# Stepwise mutation of a minibinder against a halobacterial restriction endonuclease

The target was a restriction endonuclease from Halobacteria, or possibly one domain of it. The site comprised a helical stretch bearing aromatic, polar and charged side chains, together with a neighbouring acidic loop.

Target sequence: MSATEDGITDLMADYLRDSGINTRTQISISTPGTRNQPDYQIDNGGTYVGEAKWGSKKWQGFAEARDYGNLTGVNGSFLITYPEELKDEGAQSRLTGDVAESVLSGHEFSCAFMREDEDTDIETLEIHEIPEWIQSNIKRETLMGRGLLVAS

Starting minibinder, 85 residues: LSRREPPSTPEEREAFRRLVEYAIREMDEMDEIAEEAKREGSPRGRRRIALVKRAQKRLMRMLLLYLPLEEAERAVEEFYRELGQ

This is the structural model for those sequences.
Amino acid sequence: MSATEDGITDLMADYLRDSGINTRTQISISTPGTRNQPDYQIDNGGTYVGEAKWGSKKWQGFAEARDYGNLTGVNGSFLITYPEELKDEGAQSRLTGDVAESVLSGHEFSCAFMREDEDTDIETLEIHEIPEWIQSNIKRETLMGRGLLVAS
Amino acid sequence: LSRREPPSTPEEREAFRRLVEYAIREMDEMDEIAEEAKREGSPRGRRRIALVKRAQKRLMRMLLLYLPLEEAERAVEEFYRELGQ
Repeated sequence: MSATEDGITDLMADYLRDSGINTRTQISISTPGTRNQPDYQIDNGGTYVGEAKWGSKKWQGFAEARDYGNLTGVNGSFLITYPEELKDEGAQSRLTGDVAESVLSGHEFSCAFMREDEDTDIETLEIHEIPEWIQSNIKRETLMGRGLLVAS
Repeated sequence: LSRREPPSTPEEREAFRRLVEYAIREMDEMDEIAEEAKREGSPRGRRRIALVKRAQKRLMRMLLLYLPLEEAERAVEEFYRELGQ
């Protein structure tokens, strides 16, 4: 039995919530020309949305995350990709009740936070680095919106 | 390079869709080149990996700034030209 992106996303959202980040999944956002739903929504002084993809689809995920970042009411967007070895973990963990950290530890996640004012980077993160990575990027976007930092 | 307006007409959306499809395909092929270069384990291989990363960052930026397909095509042509040096 293989894990789904939704299953891993639910585990990641649990982990982010346990880390103090107001994270939701199963989000409906409708705009002209799209019916896609972002995989994550984080509310922290603004609305930030995320796309989840298996790592083999990271460039498609990047393009989708970019599109979400341009939706009305969205202040920023990001991509979290899951290493393919997790396909056997997420579905099993839901059946056994394992905690998110135990399932997600020991893996590397390729992540990108969309940044118009700088080159967007693909970063390789371990699970414990993801909450700070998210908060750090949201803080930077908030400061950019207030004119407290200058884009280079 | 400065941000262009997001596509707003059906024609502009189709043009951007073509850019996105082109960029994804080319970046996937560049990933394969980087994997081969990594297996080579040589100074030539390390140079090729660096060229891939530079080209992929250029393509990502073009998607973020809604730049036209012609610019992406030129970036890919430059990448392969440098790769052949």

All structures and outcomes were computed rather than measured, with binding predicted from a model's assessment of the interface. Each step was compared with the parent sequence, meaning the best design up to that point, and all mutations were made in the binder.

## Step 1: Glu5→Arg

Glu5, in the binder's N-terminal loop, had no stable contact with the target. Reversing its charge left predicted binding essentially unchanged, and the parent sequence was kept. Arg5 found no partner either, which probably explains the indifference.

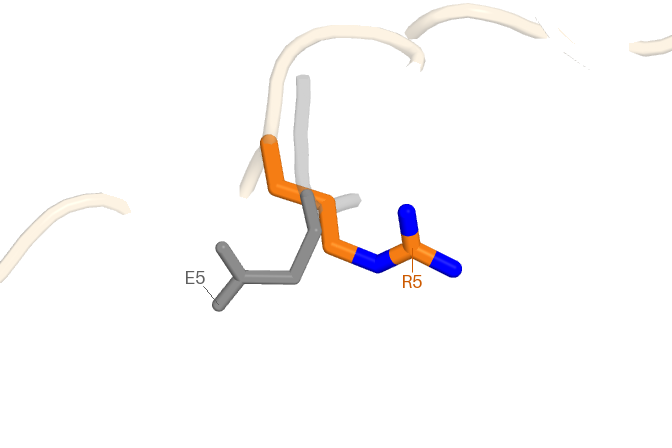
Glu5→Arg, with the old side chain in gray and the new one in orange; target residues, blue in close-ups, are too distant to appear here. These views use one predicted model apiece and draw its polar contacts as dashes; the discussion ignores those that don't recur across predictions.

## Step 2: Pro6→Arg

The adjacent Pro6 likewise lacked a lasting contact. With arginine in its place, the design ranked about level with the parent sequence and was not adopted. Arg6 lay against target Asn70, but this added contact apparently contributed little.

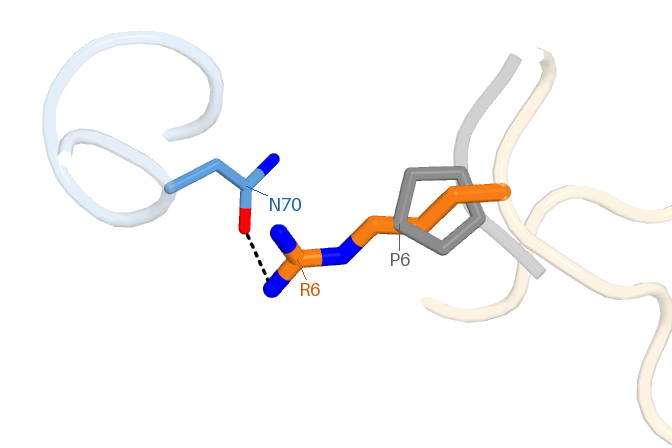
Pro6→Arg beside target Asn70.

## Step 3: Arg3→His + Ile24→Asn

Loop residue Arg3 only grazed target Glu116, whereas Ile24, in helix 1, packed against target Trp59 and Gln60. The double mutant was predicted to bind far more weakly and was discarded. It could not be placed reliably on the target. Loss of a hydrophobic partner for Trp59 is a plausible cause, although the two mutations were not separated.

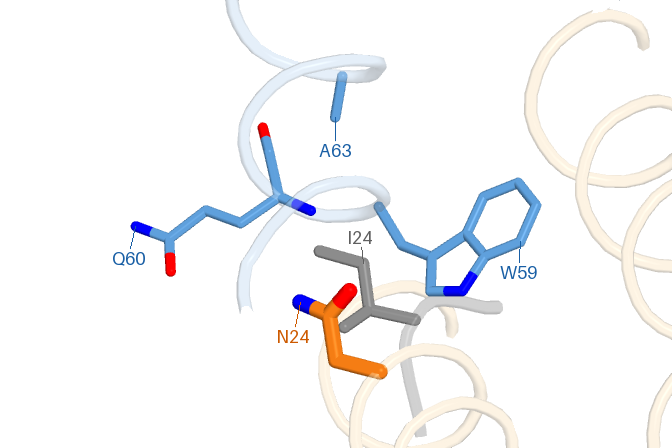
Ile24→Asn with target Trp59, Gln60 and Ala63.

## Step 4: Val20→Tyr + Leu64→Ile

Val20 in helix 1 lightly touched target Ala63, and Leu64 in helix 2 rested on target Phe62 and Arg66. This variant ranked far lower, so the parent sequence stood. No dependable bound arrangement emerged. Tyrosine may have crowded the interface, or β-branched isoleucine may have fitted poorly where leucine had packed.

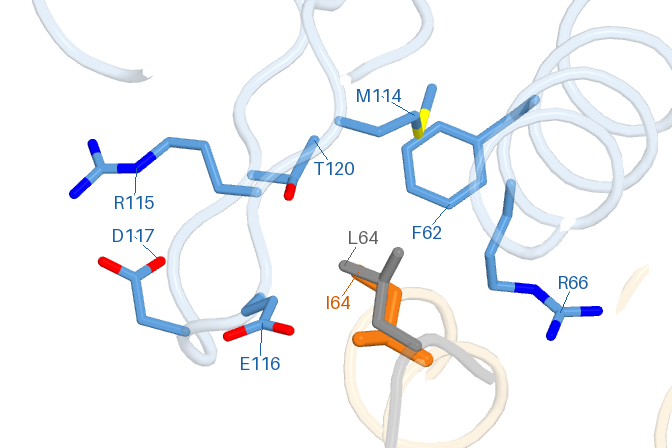
Leu64→Ile with target Phe62, Arg66 and nearby loop residues, including Glu116 and Thr120.

## Step 5: Asp31→Gln + Tyr66→Asp

Asp31 in helix 1 hydrogen-bonded to target Trp59. The binder's loop residue Tyr66 lay against target Arg66 and hydrogen-bonded to both it and Asn70. Together the mutations were predicted to diminish binding sharply, and neither was retained. The binder's position became uncertain, perhaps because polar contacts at both ends of the target's helical stretch were disturbed at once.

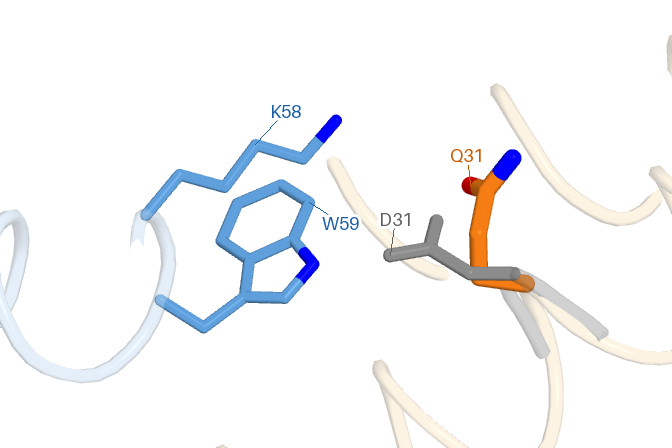
Asp31→Gln near target Lys58 and Trp59, with the variant superimposed on the earlier design's pose.

## Step 6: Leu63→Met + Leu65→Gly

Leu63 in helix 2 packed against target Phe62 and made a backbone hydrogen bond to target Arg66. Leu65, in the following loop, had no persistent contact. The pair was predicted to boost binding, and this variant became the parent sequence. Met63 reached target Ala63 as well as Phe62. Flexible methionine may have fitted this nonpolar patch better, or glycine may have eased the turn out of the helix; neither was tested alone.

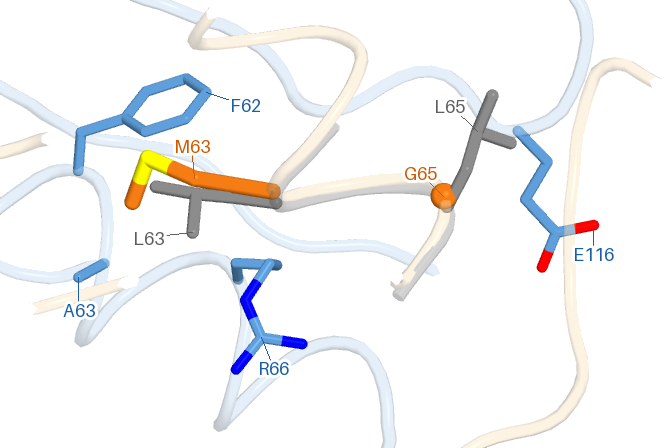
Leu63→Met + Leu65→Gly with target Phe62, Ala63, Arg66 and Glu116.

## Step 7: Arg3→Thr + Ile24→Ser

Arg3 still brushed target Glu116, and Ile24 still covered target Trp59 and Gln60. Much weaker binding was predicted for the variant, which was set aside. Thr3 made no regular contact, and Ser24 kept only Trp59. New packing of binder Pro6 on target Asn70 and binder Val20 on target Ala63 did not compensate. As in step 3, a polar residue probably substituted poorly for Ile24, though Arg3 changed on both occasions.

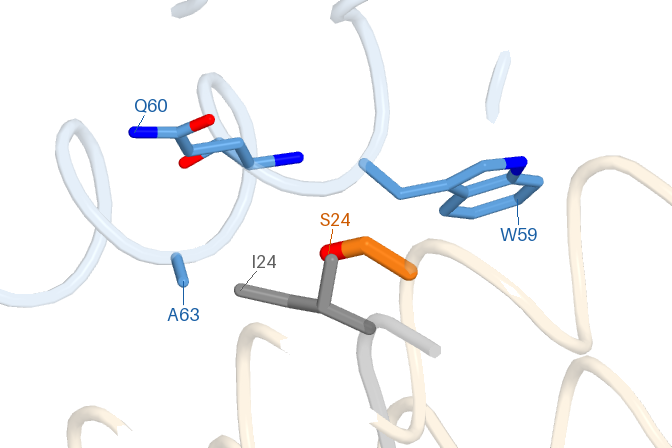
Ile24→Ser facing target Trp59, Gln60 and Ala63.

## Step 8: Glu5→Arg + Asp28→Glu

Glu5 had no steady partner, and Asp28 in helix 1 only just reached target Trp59. The design ranked higher, and both mutations entered the parent sequence. Arg5 remained unengaged, while Glu28 hydrogen-bonded to target Gln60. Because Glu5→Arg alone had been neutral in the starting design, the longer reach of Glu28 was the likelier source of the gain.

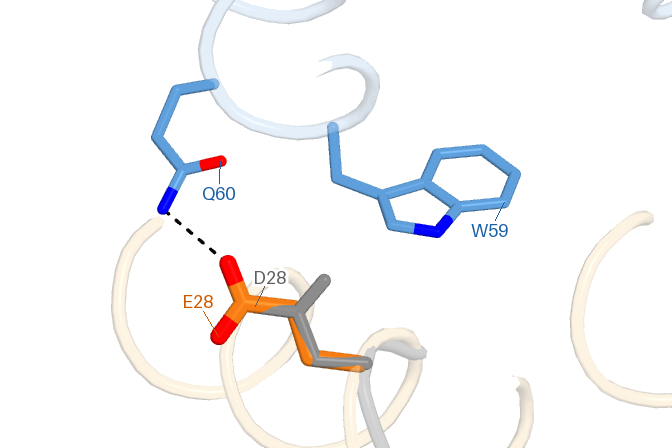
Asp28→Glu with target Trp59 and Gln60.

## Step 9: Asp31→Gln

In the new parent sequence, Asp31 formed a salt bridge with target Lys58 alongside its hydrogen bond to Trp59. Glutamine alone was predicted to diminish binding greatly and was rejected. No well-defined complex was obtained. An amide can form hydrogen bonds but not a salt bridge, so the negative charge appeared to matter. This mutation could also have sufficed for the result of step 5.

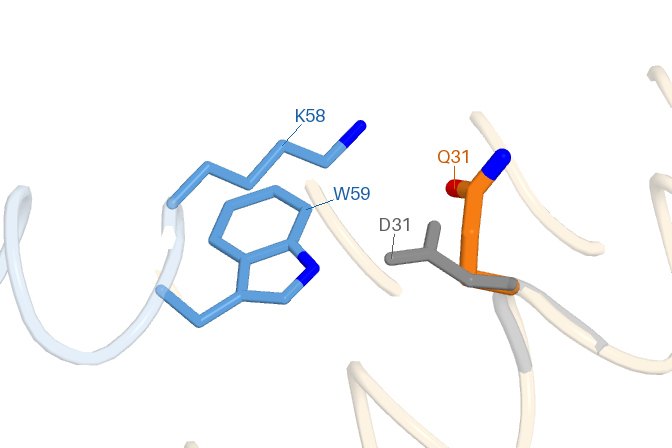
Asp31→Gln with target Lys58 and Trp59, the variant overlaid on the earlier design's pose.

## Step 10: Leu1→Tyr + Asp31→Ala

The terminal Leu1 made no stable contact, while Asp31 engaged target Lys58 and Trp59. The variant ranked far below the parent sequence and was dropped. Its placement on the target was unreliable. Alanine can supply neither of the carboxylate's interactions, making it the more probable cause, though an effect of Tyr1 was not excluded.

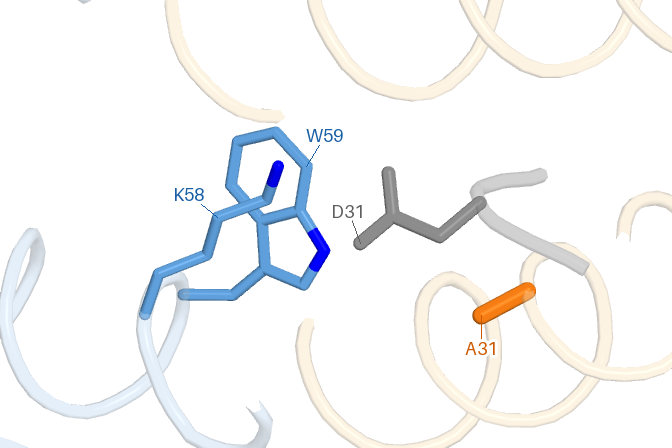
Asp31→Ala beside target Lys58 and Trp59.

## Step 11: Met27→Phe + Glu28→Leu

These helix 1 neighbours met adjacent target residues, Met27 packing against Trp59 and Glu28 hydrogen-bonding to Gln60. With both replaced, the design was predicted to bind much more weakly and was not pursued. There was no trustworthy pose to inspect. A rigid phenyl ring might have clashed with Trp59, and a leucine side chain cannot hydrogen-bond, but their shares of the loss were unresolved.

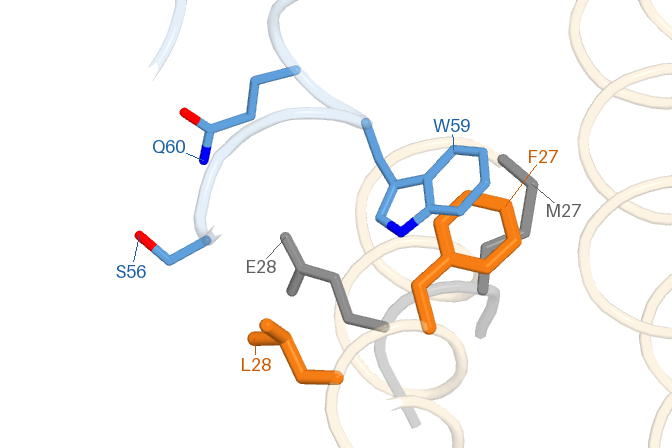
Met27→Phe + Glu28→Leu with target Ser56, Trp59 and Gln60.

## Step 12: Gln56→His

Gln56 leaned on target Trp59 from helix 2 of the binder. Histidine here ranked far lower, leaving the parent sequence in place. His56 still touched Trp59, but binder Met60 lost its packing against target Ile122. The ring may have shifted the seating of helix 2, although the contacts explained so large a drop only in part.

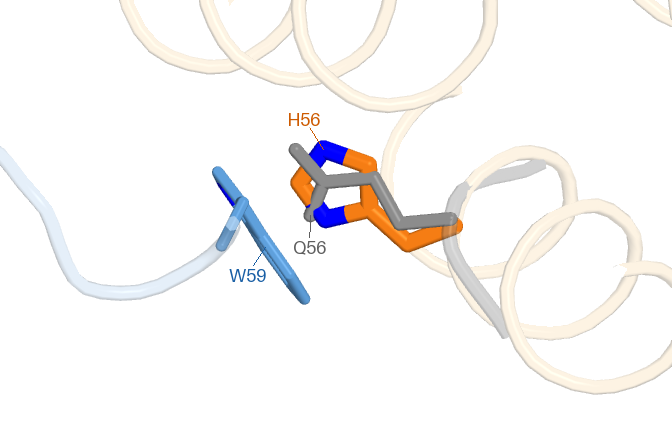
Gln56→His against target Trp59.

## Step 13: Met63→Phe

Binder Met63 lay on target Phe62 and Ala63 and, in this parent sequence, made a backbone hydrogen bond to target Arg66. Phenylalanine was predicted to diminish binding severely, so methionine stayed. Phe63 kept both packing partners but lacked the hydrogen bond, and binder Met60 again parted from target Ile122. The bulkier, stiffer side chain possibly propped helix 2 away from the surface.

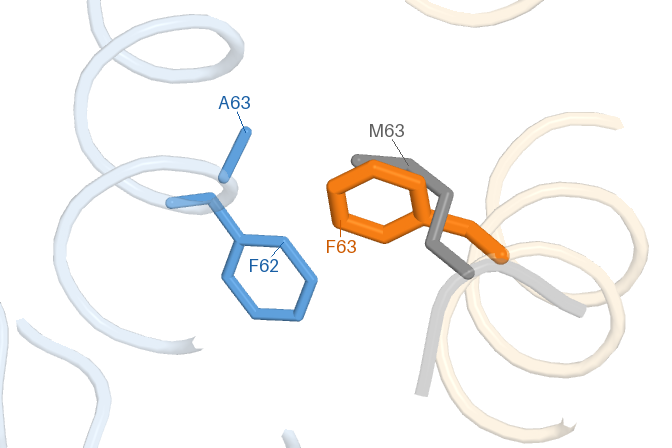
Met63→Phe with target Phe62 and Ala63.

## Step 14: Phe16→Asp

Phe16 in helix 1 rested against target Arg66. The aspartate variant was predicted to bind far more tightly and became the parent sequence. Asp16 formed a salt bridge with that arginine, and the charge pairing apparently outweighed its closeness to the like-charged target Asp67.

The surrounding contacts also rearranged. Binder Pro6 settled on target Asn70, binder Leu64 gained target Thr120, and binder Arg4 came near the similarly positive target Arg66. Binder Tyr66 gave up its contacts with target Arg66 and Asn70, suggesting that these were dispensable here.

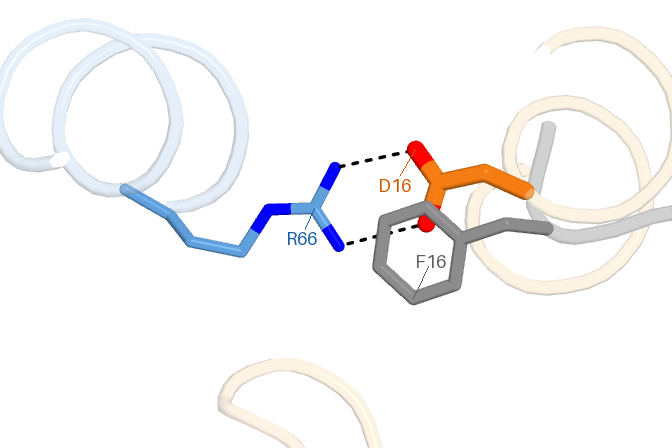
Phe16→Asp beside target Arg66.

## Step 15: Arg3→Lys + Lys57→Ala

Arg3 skimmed target Asn70 and Glu116. Lys57 in helix 2, originally salt-bridged to target Asp121, by now only grazed Asp119, Thr120 and Asp121. The ranking hardly moved, and the parent sequence was retained. Lys3 lightly touched Asn70, and Ala57 had no stable contact. Both original side chains were probably too loosely engaged to be missed.

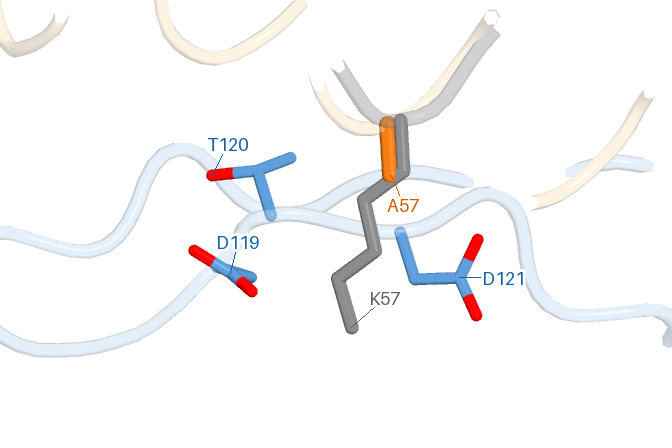
Lys57→Ala near target Asp119, Thr120 and Asp121.

## Step 16: Arg3→Lys + Asp31→Glu

Arg3 had the same marginal contacts, and Asp31 bridged target Lys58 and Trp59. This variant was predicted to bind about as tightly as the parent sequence and did not replace it. Lys3 had no lasting partner, but Glu31 preserved both the salt bridge and the hydrogen bond. Set against glutamine and alanine, this suggested that position 31 depended on a carboxylate more than on exact length.

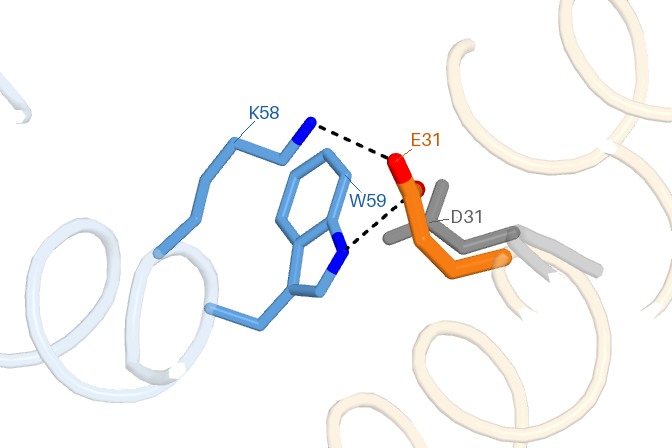
Asp31→Glu with target Lys58 and Trp59.

## Step 17: Arg61→Ser + Leu64→Phe

In helix 2, Arg61 no longer held its initial salt bridge to target Asp119, while Leu64 packed against target Phe62, Arg66 and Thr120. The double mutant ranked lower and was not kept. Ser61 just reached Asp119, and Phe64 retained Arg66 but exchanged Phe62 and Thr120 for target Arg115 and Glu116. Binder Tyr66 regained target Arg66 and Asn70, and binder Arg4 moved away from that arginine. The ring may have been unable to occupy leucine's place on Phe62, though removing a positive charge near the acidic loop could also have contributed.

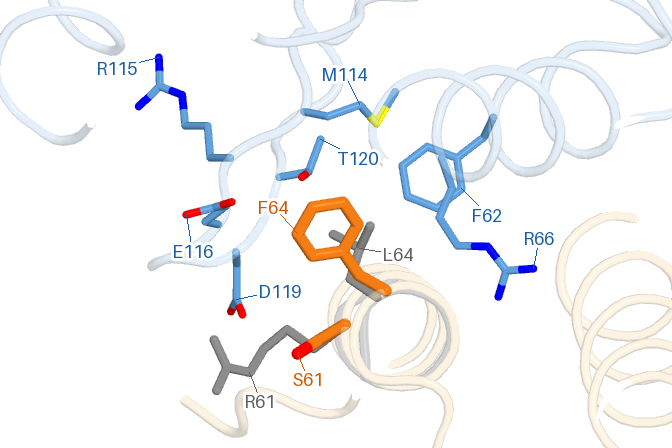
Arg61→Ser + Leu64→Phe with target residues including Phe62, Arg66, Arg115, Glu116, Asp119 and Thr120.

## Step 18: Met63→Leu + Tyr66→Arg

Binder Met63 contacted target Phe62, Ala63 and Arg66, and binder Tyr66 hydrogen-bonded to the backbone of target Glu116. Predicted binding stayed much the same, as did the choice of parent sequence. Leu63 kept Phe62 and the backbone hydrogen bond to target Arg66 but lost Ala63, and binder Leu64 lost target Thr120. The new arginine formed a salt bridge with target Asp67 and a hydrogen bond to Asn70, while lying against the like-charged target Arg66. Gains and losses may have cancelled.

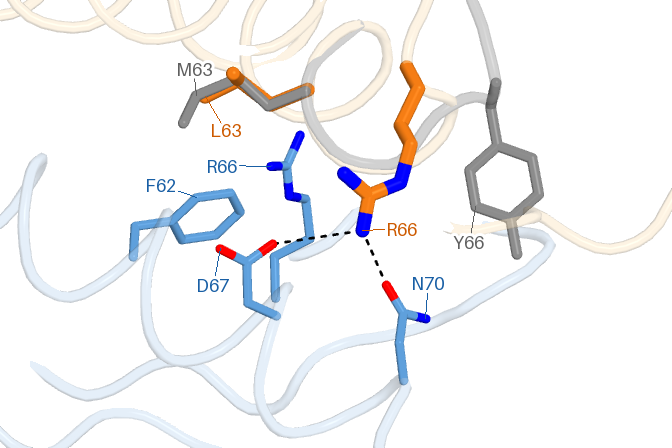
Met63→Leu + Tyr66→Arg with target Phe62, Arg66, Asp67 and Asn70, the old binder superimposed on the new pose.

## Step 19: Arg3→Tyr + Glu28→Gln

Arg3 lightly touched target Asn70 and Glu116, and Glu28 hydrogen-bonded to target Gln60. The variant ranked on a par with the parent sequence and was not taken forward. Tyr3 packed against target Gly69, Met114, Arg115 and Glu116 and hydrogen-bonded to the backbone of Ser77. Binder Tyr66 gained a hydrogen bond to the backbone of target Arg115, whereas Gln28 merely brushed target Ser56, Trp59 and Gln60. The added loop contacts may have offset the lost bond to Gln60, or both changes may have mattered little.

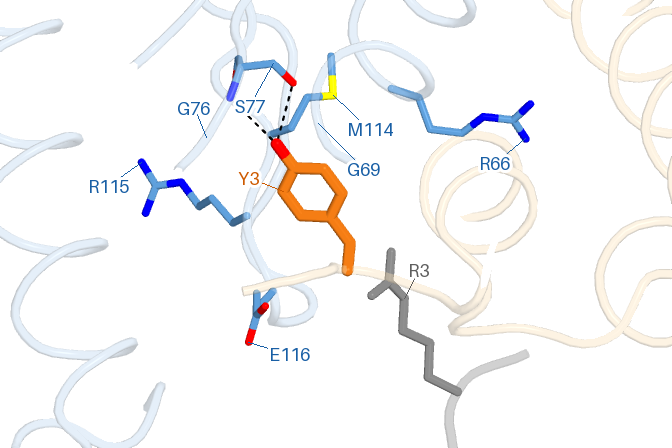
Arg3→Tyr with target residues including Gly69, Ser77, Met114, Arg115 and Glu116, the old binder overlaid on the new pose.

## Final design: Glu5→Arg + Phe16→Asp + Asp28→Glu + Leu63→Met + Leu65→Gly

The best design was the parent sequence established in step 14, which also carried the mutations of steps 6 and 8. It ranked far higher than the starting design, and its interface was predicted with confidence.

Final sequence: LSRRRPPSTPEEREADRRLVEYAIREMEEMDEIAEEAKREGSPRGRRRIALVKRAQKRLMRMMLGYLPLEEAERAVEEFYRELGQ

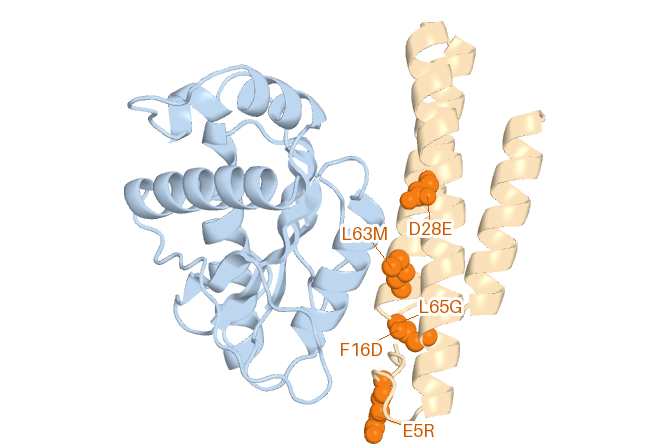
The final complex, with the target in pale blue, the binder in pale orange and side chains that differ from the start as orange spheres.

## What the predictions favored at this site

The predictions favored a hydrophobic centre built from non-aromatic side chains. Binder Ile24, Met27 and Met60 covered target Trp59, while binder Met60, Met63 and Leu64 covered target Phe62. Leucine was also accommodated at binder position 63, and Met60 was never varied.

Around this centre, they favored acidic residues along helix 1: aspartate at 16 for target Arg66, aspartate or glutamate at 31 for target Lys58 and Trp59, and, less certainly, glutamate at 28 for target Gln60. Extra contacts from the binder's loops brought no evident net gain in steps 2, 18 and 19.

The clearest changes to avoid in the binder, each supported by a single mutation, were loss of the charge at 31, histidine at 56 and phenylalanine at 63. Paired mutations also argued, less directly, against small polar residues at 24, aromatic rings at 20, 27 and 64, leucine at 28 and isoleucine at 64. Overall, predicted binding was strongest when aliphatic and methionine side chains met the target's aromatic rings and carboxylates met the basic residues on either side.